# A helical minibinder against adenine phosphoribosyltransferase

A loop tyrosine stood out at the binding site on adenine phosphoribosyltransferase from Corynebacterium kroppenstedtii: side chains from two helices of the starting 91-residue minibinder gathered around it.

Target sequence: MTDSEYSSAADAVANLVRRVPGFPSEGVVFEDLTPVLADAGAFRLIVDELAEAARSYHADIIGGLDARGFLLGSAVAYQLGLGILAVRKEGKLPPPVFHRGYDLEYGHAALEIPREGLNIQGKNIVLIDDVLATGGTLCASRALLEEAGANVAGLAVILEVEALEGRKRLADLPLTVVGERSE

Starting binder: SAAAKAKMIKKVKALVSVLIINPYHDFMDDPNATEEGLEELKELAADLVRKVDTYLANSGGKTPAEIEAEVIRLASPKYPQMLDLMKRINQ

A model of the two together, with the target as the first chain:
Amino acid sequence: MTDSEYSSAADAVANLVRRVPGFPSEGVVFEDLTPVLADAGAFRLIVDELAEAARSYHADIIGGLDARGFLLGSAVAYQLGLGILAVRKEGKLPPPVFHRGYDLEYGHAALEIPREGLNIQGKNIVLIDDVLATGGTLCASRALLEEAGANVAGLAVILEVEALEGRKRLADLPLTVVGERSE
Amino acid sequence: SAAAKAKMIKKVKALVSVLIINPYHDFMDDPNATEEGLEELKELAADLVRKVDTYLANSGGKTPAEIEAEVIRLASPKYPQMLDLMKRINQ
């Protein structure tokens, strides 16, 4: 398996994703990206396309969403010669923090970044994650980073759960989905 | 309409899947996770899927808004329970 075996990130995902019906429980189909990311050619295509999206949005810093956005975001940041900022779930960082709670349809969650030691005022941050679902985490991440003085310039992900319409909550923000379209 | 109802059914099924898959990812990324904790997570997930499927099978007279509200109500207790299980595993 080589990087020349696939024509795009979407082609690589389509050929390598492991679909596991009934996992973790009956009635669910788990889409396992592990084989996709473990393939050197596929991983390079994915990172290249995510990085090009971030470049096109004029990223100064890559933001990685807890936890799976850290793998992709780190690779993208490294390729572009940029830093990565981890947007953490609440309770993972020592204070003082910027803290943003947000309501879910059935509960509450929160995100944090350090209040001290960051130089992000006026910087363009592009957010990287593996999947856009409801868009709630992204909306909260945007609000958190903007409170800290940064500009969220766009989002790039591998997959989108279209039925959850997270894209509509973020209609004013550029969005790239590299793993599902060959356009 | 029938089309709006079908779209809502797809939406709520996708929501339930994400509510199960996200805590599972957090669990599997945790070096302190145990087989016992994984089985508890799977049991909570199976119970949620069973309740949602039963409701949807009997939802012929429900509006899309009623379907969404009920599925969210069914899911709300399970999501906090899954997160609490993850916290206990991480101690």

That residue, target Tyr106, met binder Leu15 and Leu19 from helix 1 and Tyr79 from helix 3. Helix 1 also covered a hydrophobic patch formed by target Phe23, Pro24, Val28 and Phe30, and made salt bridges to target Lys89 and Glu165. None of these binders was made or assayed, so all structures and binding effects are predictions. Each variant was built on the working design, the best binder up to that point, and compared with it. Residues belong to the binder unless marked as the target's.

## Around the target's Tyr106

Leu19→Ile in helix 1 and Ser76→Met in helix 3 together left predicted binding about the same. Isoleucine rested against target Tyr106 as leucine had, and methionine turned serine's glancing contact with that tyrosine into fuller packing. The extra nonpolar contact brought no evident benefit, and the starting binder remained the working design.

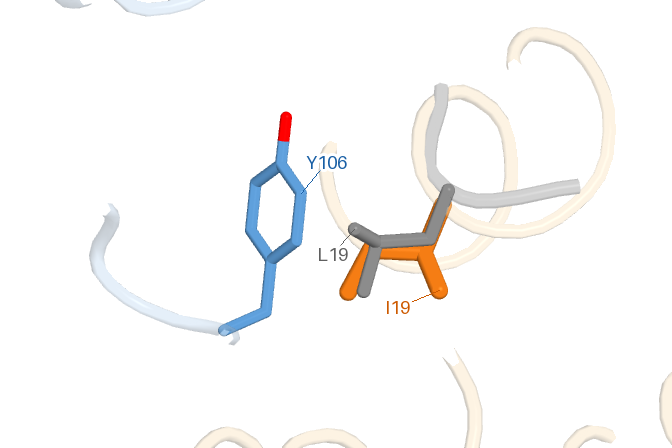
Leu19→Ile beside target Tyr106, with the old side chain in gray, the new one in orange and the target in blue. These views use one predicted model apiece and draw its polar contacts as dashes; the text follows the consensus of the predictions, so the two can differ.

A variant combining Lys42→Ser, Ala46→Arg, Ile72→Val and Tyr79→Arg gave a predicted loss and was dropped. Beforehand, Lys42 and Ala46 in helix 2 had grazed the loop around target Ser25, while in helix 3 Ile72 lay against target Glu105 and Tyr79 against target Leu104 and Tyr106. The variant could not be placed reliably, so its contacts were unknown. Trading a packed aromatic ring for a charge was a plausible cost, though no mutation was isolated.

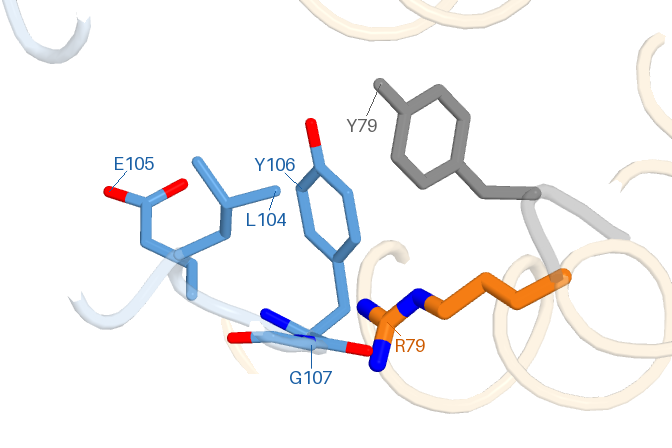
Tyr79→Arg near target Leu104, Glu105, Tyr106 and Gly107, with the variant superimposed on the earlier design's pose.

Ile72→Val with Ser76→Ala was predicted to be harmless, but offered no gain and was not kept. The shorter valine drew back from target Glu105, and alanine skimmed target Tyr106 as serine had. Close packing at position 72 therefore seemed dispensable.

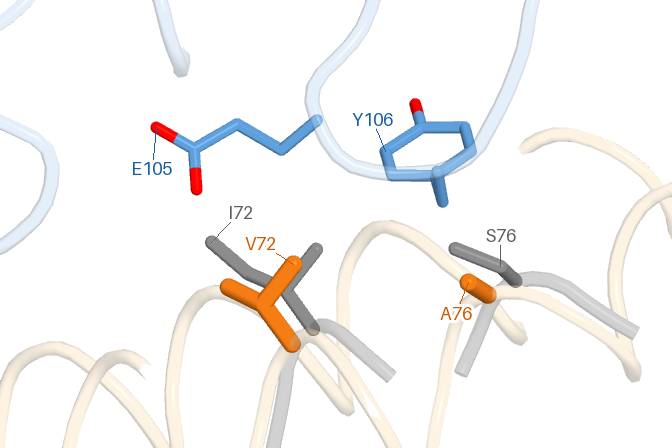
Ile72→Val and Ser76→Ala beside target Glu105 and Tyr106.

With Leu19→Met and Leu41→Met, predicted affinity rose, and both entered the working design. Met19 kept the contact with target Tyr106, while position 41 in helix 2 had no lasting target contact before or after. Elsewhere, Leu15 reached target Leu164 and Tyr24 lost target Phe30. Flexible, unbranched methionine may have fitted the tyrosine ring better, but an indirect contribution from Met41 could not be excluded.

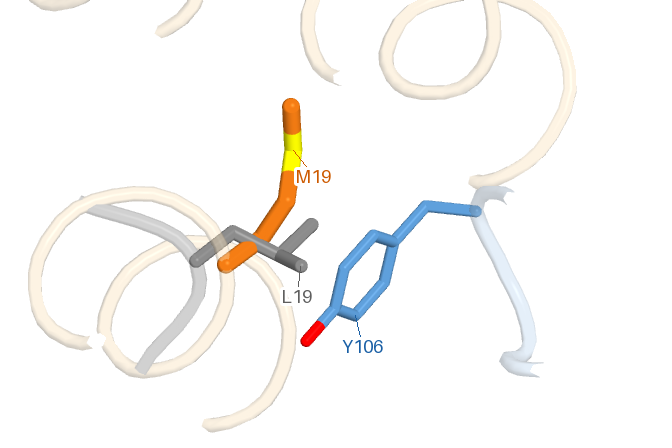
Leu19→Met next to target Tyr106.

## The target's phenylalanine patch and Arg68

Ile21→Met in helix 1 made no appreciable difference to predicted binding, so isoleucine stayed. Methionine retained the contacts with target Val28 and Phe30 and added target Pro24. The patch apparently accepted either hydrophobic shape.

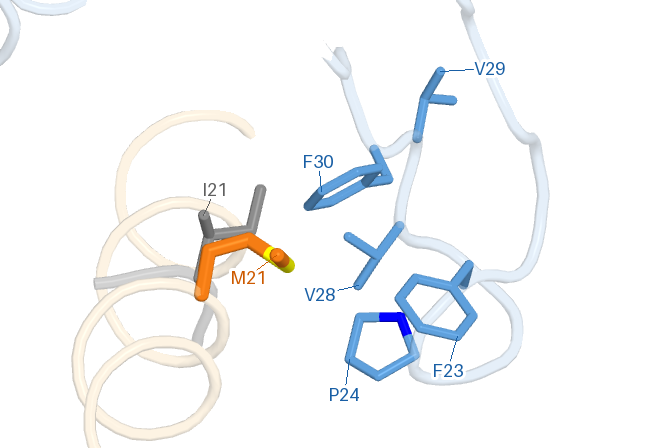
Ile21→Met among target Phe23, Pro24, Val28, Val29 and Phe30.

Ser17→Arg and Asn22→Gln, both in helix 1, weakened predicted binding and were discarded. Ser17 had sat at the edge of target Gly27 and Val28, and Asn22 had formed a hydrogen bond to target Arg68. No dependable arrangement emerged for the variant. Arginine may have been too bulky, or the longer glutamine may have misplaced its amide, but both ideas remained conjecture.

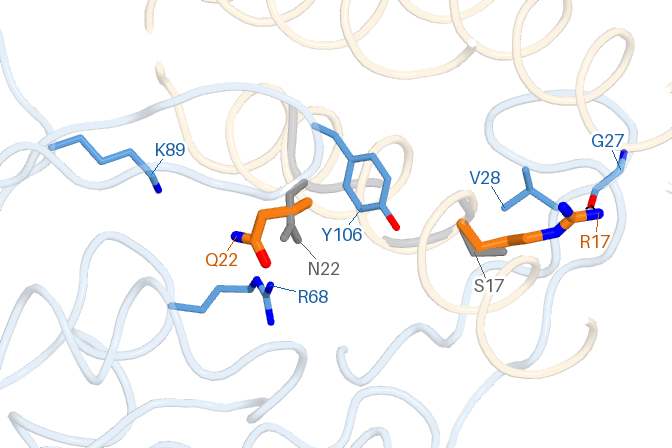
Ser17→Arg and Asn22→Gln with target Gly27, Val28, Arg68, Lys89 and Tyr106.

After Lys42→Arg in helix 2, predicted affinity held level, and lysine was retained. Lysine had brushed target Pro24 and Ser25, and arginine added only a similarly faint contact with target Phe23. With the charge conserved, little had changed chemically.

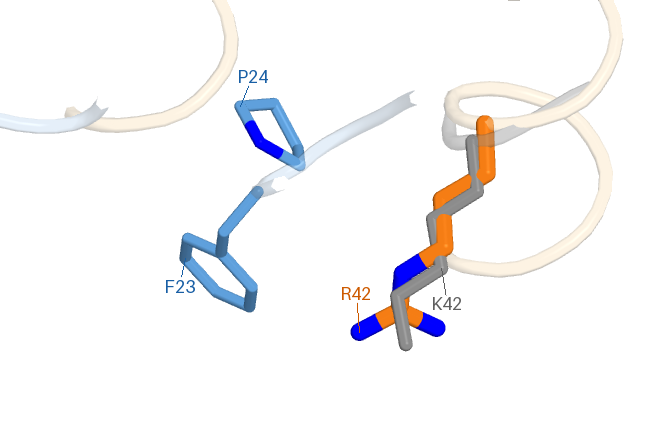
Lys42→Arg near target Phe23 and Pro24.

Pairing His25→Phe in helix 1 with Ala45→Gly in helix 2 produced a predicted gain, and both were carried forward. Histidine had lain against target Phe30 and Arg68, with a hydrogen bond to the arginine. Phenylalanine gave up that partner and settled against target Phe23 and Phe30, suggesting that a nonpolar ring suited this aromatic patch.

Gly45 stayed in light contact with target Ser25. Meanwhile Ile21 gained packing with target Pro24, Val49 met target Gly27, and the Lys42 backbone formed a hydrogen bond to target Ser25. Either mutation could have encouraged this closer fit along the loop.

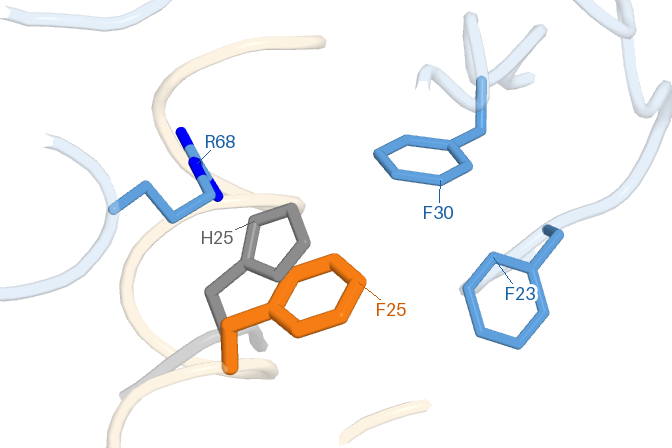
His25→Phe with target Phe23, Phe30 and Arg68.

## Helix 3 and the contact face of helix 1

Pro77→Ala was predicted to be helpful and joined the working design. Neither residue made sustained contact with the target, so contacts did not explain the result. Proline lacks the backbone amide hydrogen used in helical hydrogen bonds, and alanine may have steadied helix 3 near Ser76 and Tyr79.

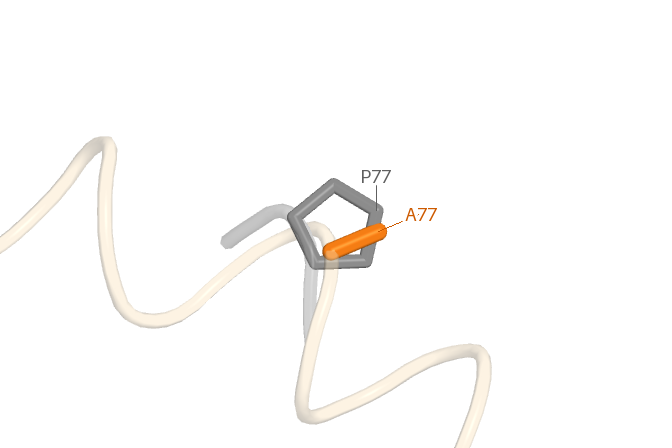
Pro77→Ala, with no target residue near enough to be drawn.

Leu15→Ile with Asp26→Trp caused a large predicted loss and was rejected. Leu15 had spanned target Glu105, Tyr106 and Leu164, whereas isoleucine met target Ala163 instead. Tryptophan lay against target Tyr106 and Ala109 and could not replace aspartate's salt bridge to target Lys89.

Asp29 took over that bridge and Pro23 reached target Tyr106, but Lys7 lost its salt bridge to target Glu165 and Ile72 left target Glu105. Such scattered changes suggested that the binder had shifted, perhaps to accommodate the bulky indole.

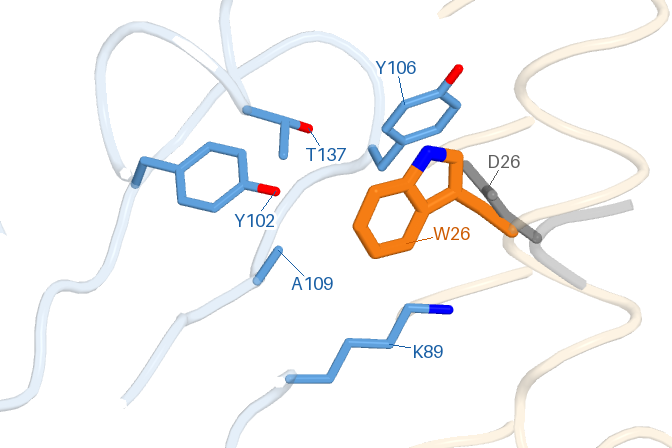
Asp26→Trp with target Lys89, Tyr102, Tyr106, Ala109 and Thr137, the old binder superimposed on the new pose.

On mutating Ile20→Phe, predicted affinity fell, and isoleucine was kept. It had fitted against target Pro24 and Val28, whereas the ring met target Pro24 and Ser25. Lys42 lost its backbone hydrogen bond to that serine. New packing of Lys42 with target Pro24 and Val18 with target Leu164 did not compensate, suggesting that the larger side chain disturbed the fit to the loop.

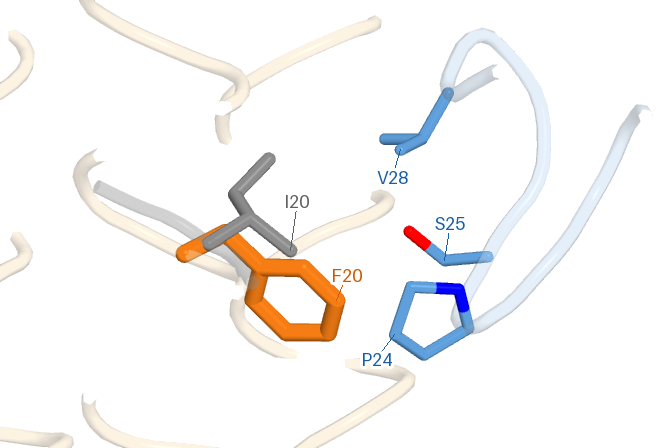
Ile20→Phe beside target Pro24, Ser25 and Val28.

Ala14→Ile and Met19→Leu made predicted binding far weaker, and neither was adopted. Position 14 still touched target Leu164 and position 19 still touched target Tyr106, but Leu15 lost target Glu105. This modest change hardly accounted for so large an effect. Branched isoleucine may have crowded a spot suited to alanine, and restoring leucine may have added to the cost.

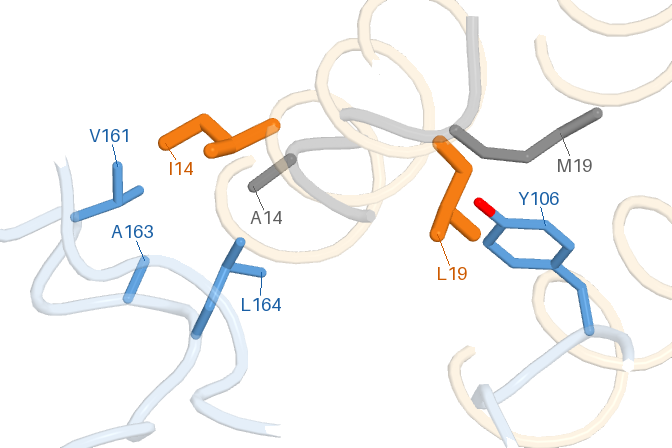
Ala14→Ile and Met19→Leu with target Tyr106, Val161, Ala163 and Leu164.

## The rim and the contacts with the target's loops

Together, Met8→Glu, Pro23→Glu, Ala46→Gly and Pro80→Ala strengthened predicted binding, and this variant became the working design. Positions 8 and 23 in helix 1 and 80 in helix 3 had no persistent target contact in either form. Position 46 remained on the fringe of target Ser25 and Glu26.

The contacts changed elsewhere. Ser76 and Tyr79 gained hydrogen bonds to the backbones of target Tyr106 and His108, respectively, and Val18 reached target Leu164, while Ile21 lost target Pro24. Replacing the prolines may have let the helices sit more favorably, although the mutations were never separated.

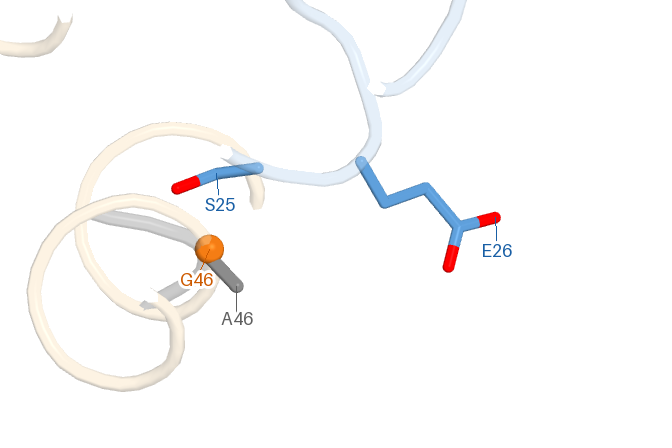
Ala46→Gly near target Ser25 and Glu26.

Leu15→Gly with Lys42→Thr was predicted to be neutral and was not retained. Glycine gave up leucine's packing with target Glu105, Tyr106 and Leu164, keeping just a trace of the last. Thr42 preserved the backbone hydrogen bond to target Ser25 and added one to the backbone of target Pro24, while Glu68 approached the like charge of target Glu105. The new bond may have offset the losses, or Leu15 may have mattered less than its contacts implied.

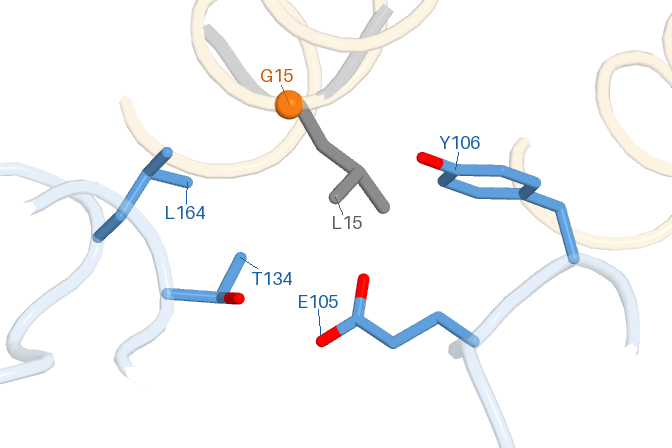
Leu15→Gly with target Glu105, Tyr106, Thr134 and Leu164.

Val18→Ser and Ile72→Val left predicted affinity essentially unchanged, and the working design stood. Serine loosened the contact with target Ala133 and Leu164, and valine again withdrew from target Glu105. Both positions appeared tolerant of smaller side chains.

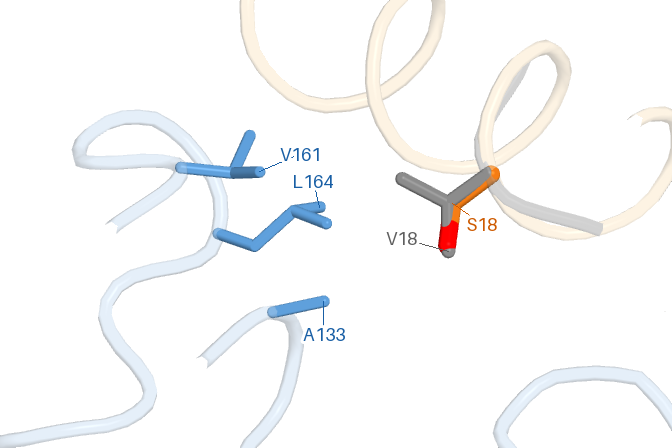
Val18→Ser beside target Ala133, Val161 and Leu164.

The combination of Met19→Leu, Tyr24→Phe, Val49→Gln and Ser76→Phe was predicted to be harmful and was set aside. Leu19 still met target Tyr106, Phe24 kept target Phe23 and Pro24, and Gln49 in helix 2 firmed up a slight contact with target Gly27. Phe76 covered target Tyr106 and Gly107 but lost serine's hydrogen bond to that tyrosine's backbone. The missing bond and the removal of methionine were both plausible causes.

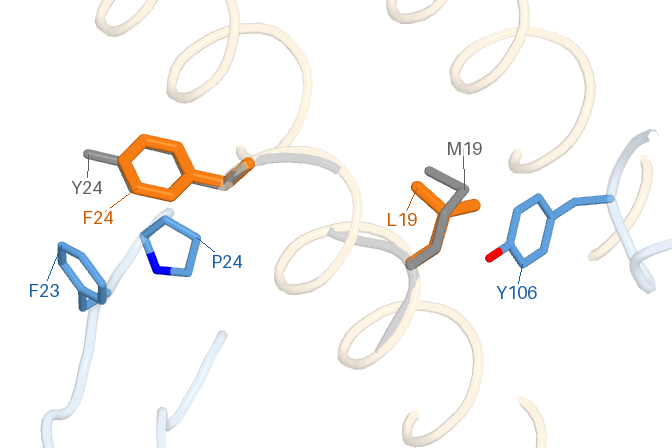
Tyr24→Phe and Met19→Leu with target Phe23, Pro24 and Tyr106.

## The whole interface

The best design carried Met8→Glu, Leu19→Met, Pro23→Glu, His25→Phe, Leu41→Met, Ala45→Gly, Ala46→Gly, Pro77→Ala and Pro80→Ala. Its predicted binding was far stronger than the starting binder's, and its interface was modelled with confidence.

Final binder: SAAAKAKEIKKVKALVSVMIINEYFDFMDDPNATEEGLEEMKELGGDLVRKVDTYLANSGGKTPAEIEAEVIRLASAKYAQMLDLMKRINQ

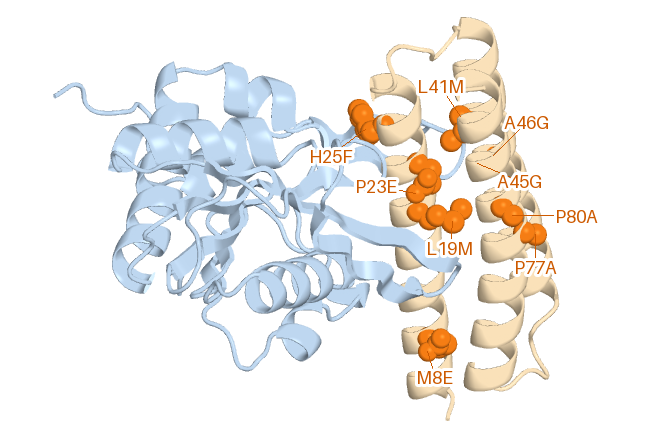
The final complex, with the target in pale blue, the binder in pale orange and side chains that differ from the start as orange spheres.

The predictions favored a largely hydrophobic face on helix 1: methionine at 19 against target Tyr106, aliphatic side chains at 20 and 21 around target Val28, and aromatic rings at 24 and 25 on the patch of target Phe23, Pro24 and Phe30. Polar contacts framed that face, joining Lys7 to target Glu165, Asn22 to target Arg68, Asp26 to target Lys89 and the backbone at 42 to target Ser25. On helix 3, the favored design used Ser76 and Tyr79 both to pack around target Tyr106 and to form hydrogen bonds with the target backbone. It also had fewer helical prolines, with Pro77→Ala the only mutation predicted to help on its own.

Positions 18, 21, 42 and 72 tolerated some substitution. The predictions argued against phenylalanine at 20 and, less certainly because the mutations came in groups, against added bulk at 14, 17 or 22, tryptophan in place of Asp26, arginine at 79, and giving up an established Ser76 hydrogen bond. Overall, they favored side chains that preserved the fit of the helices to the target's loops over those that simply added size.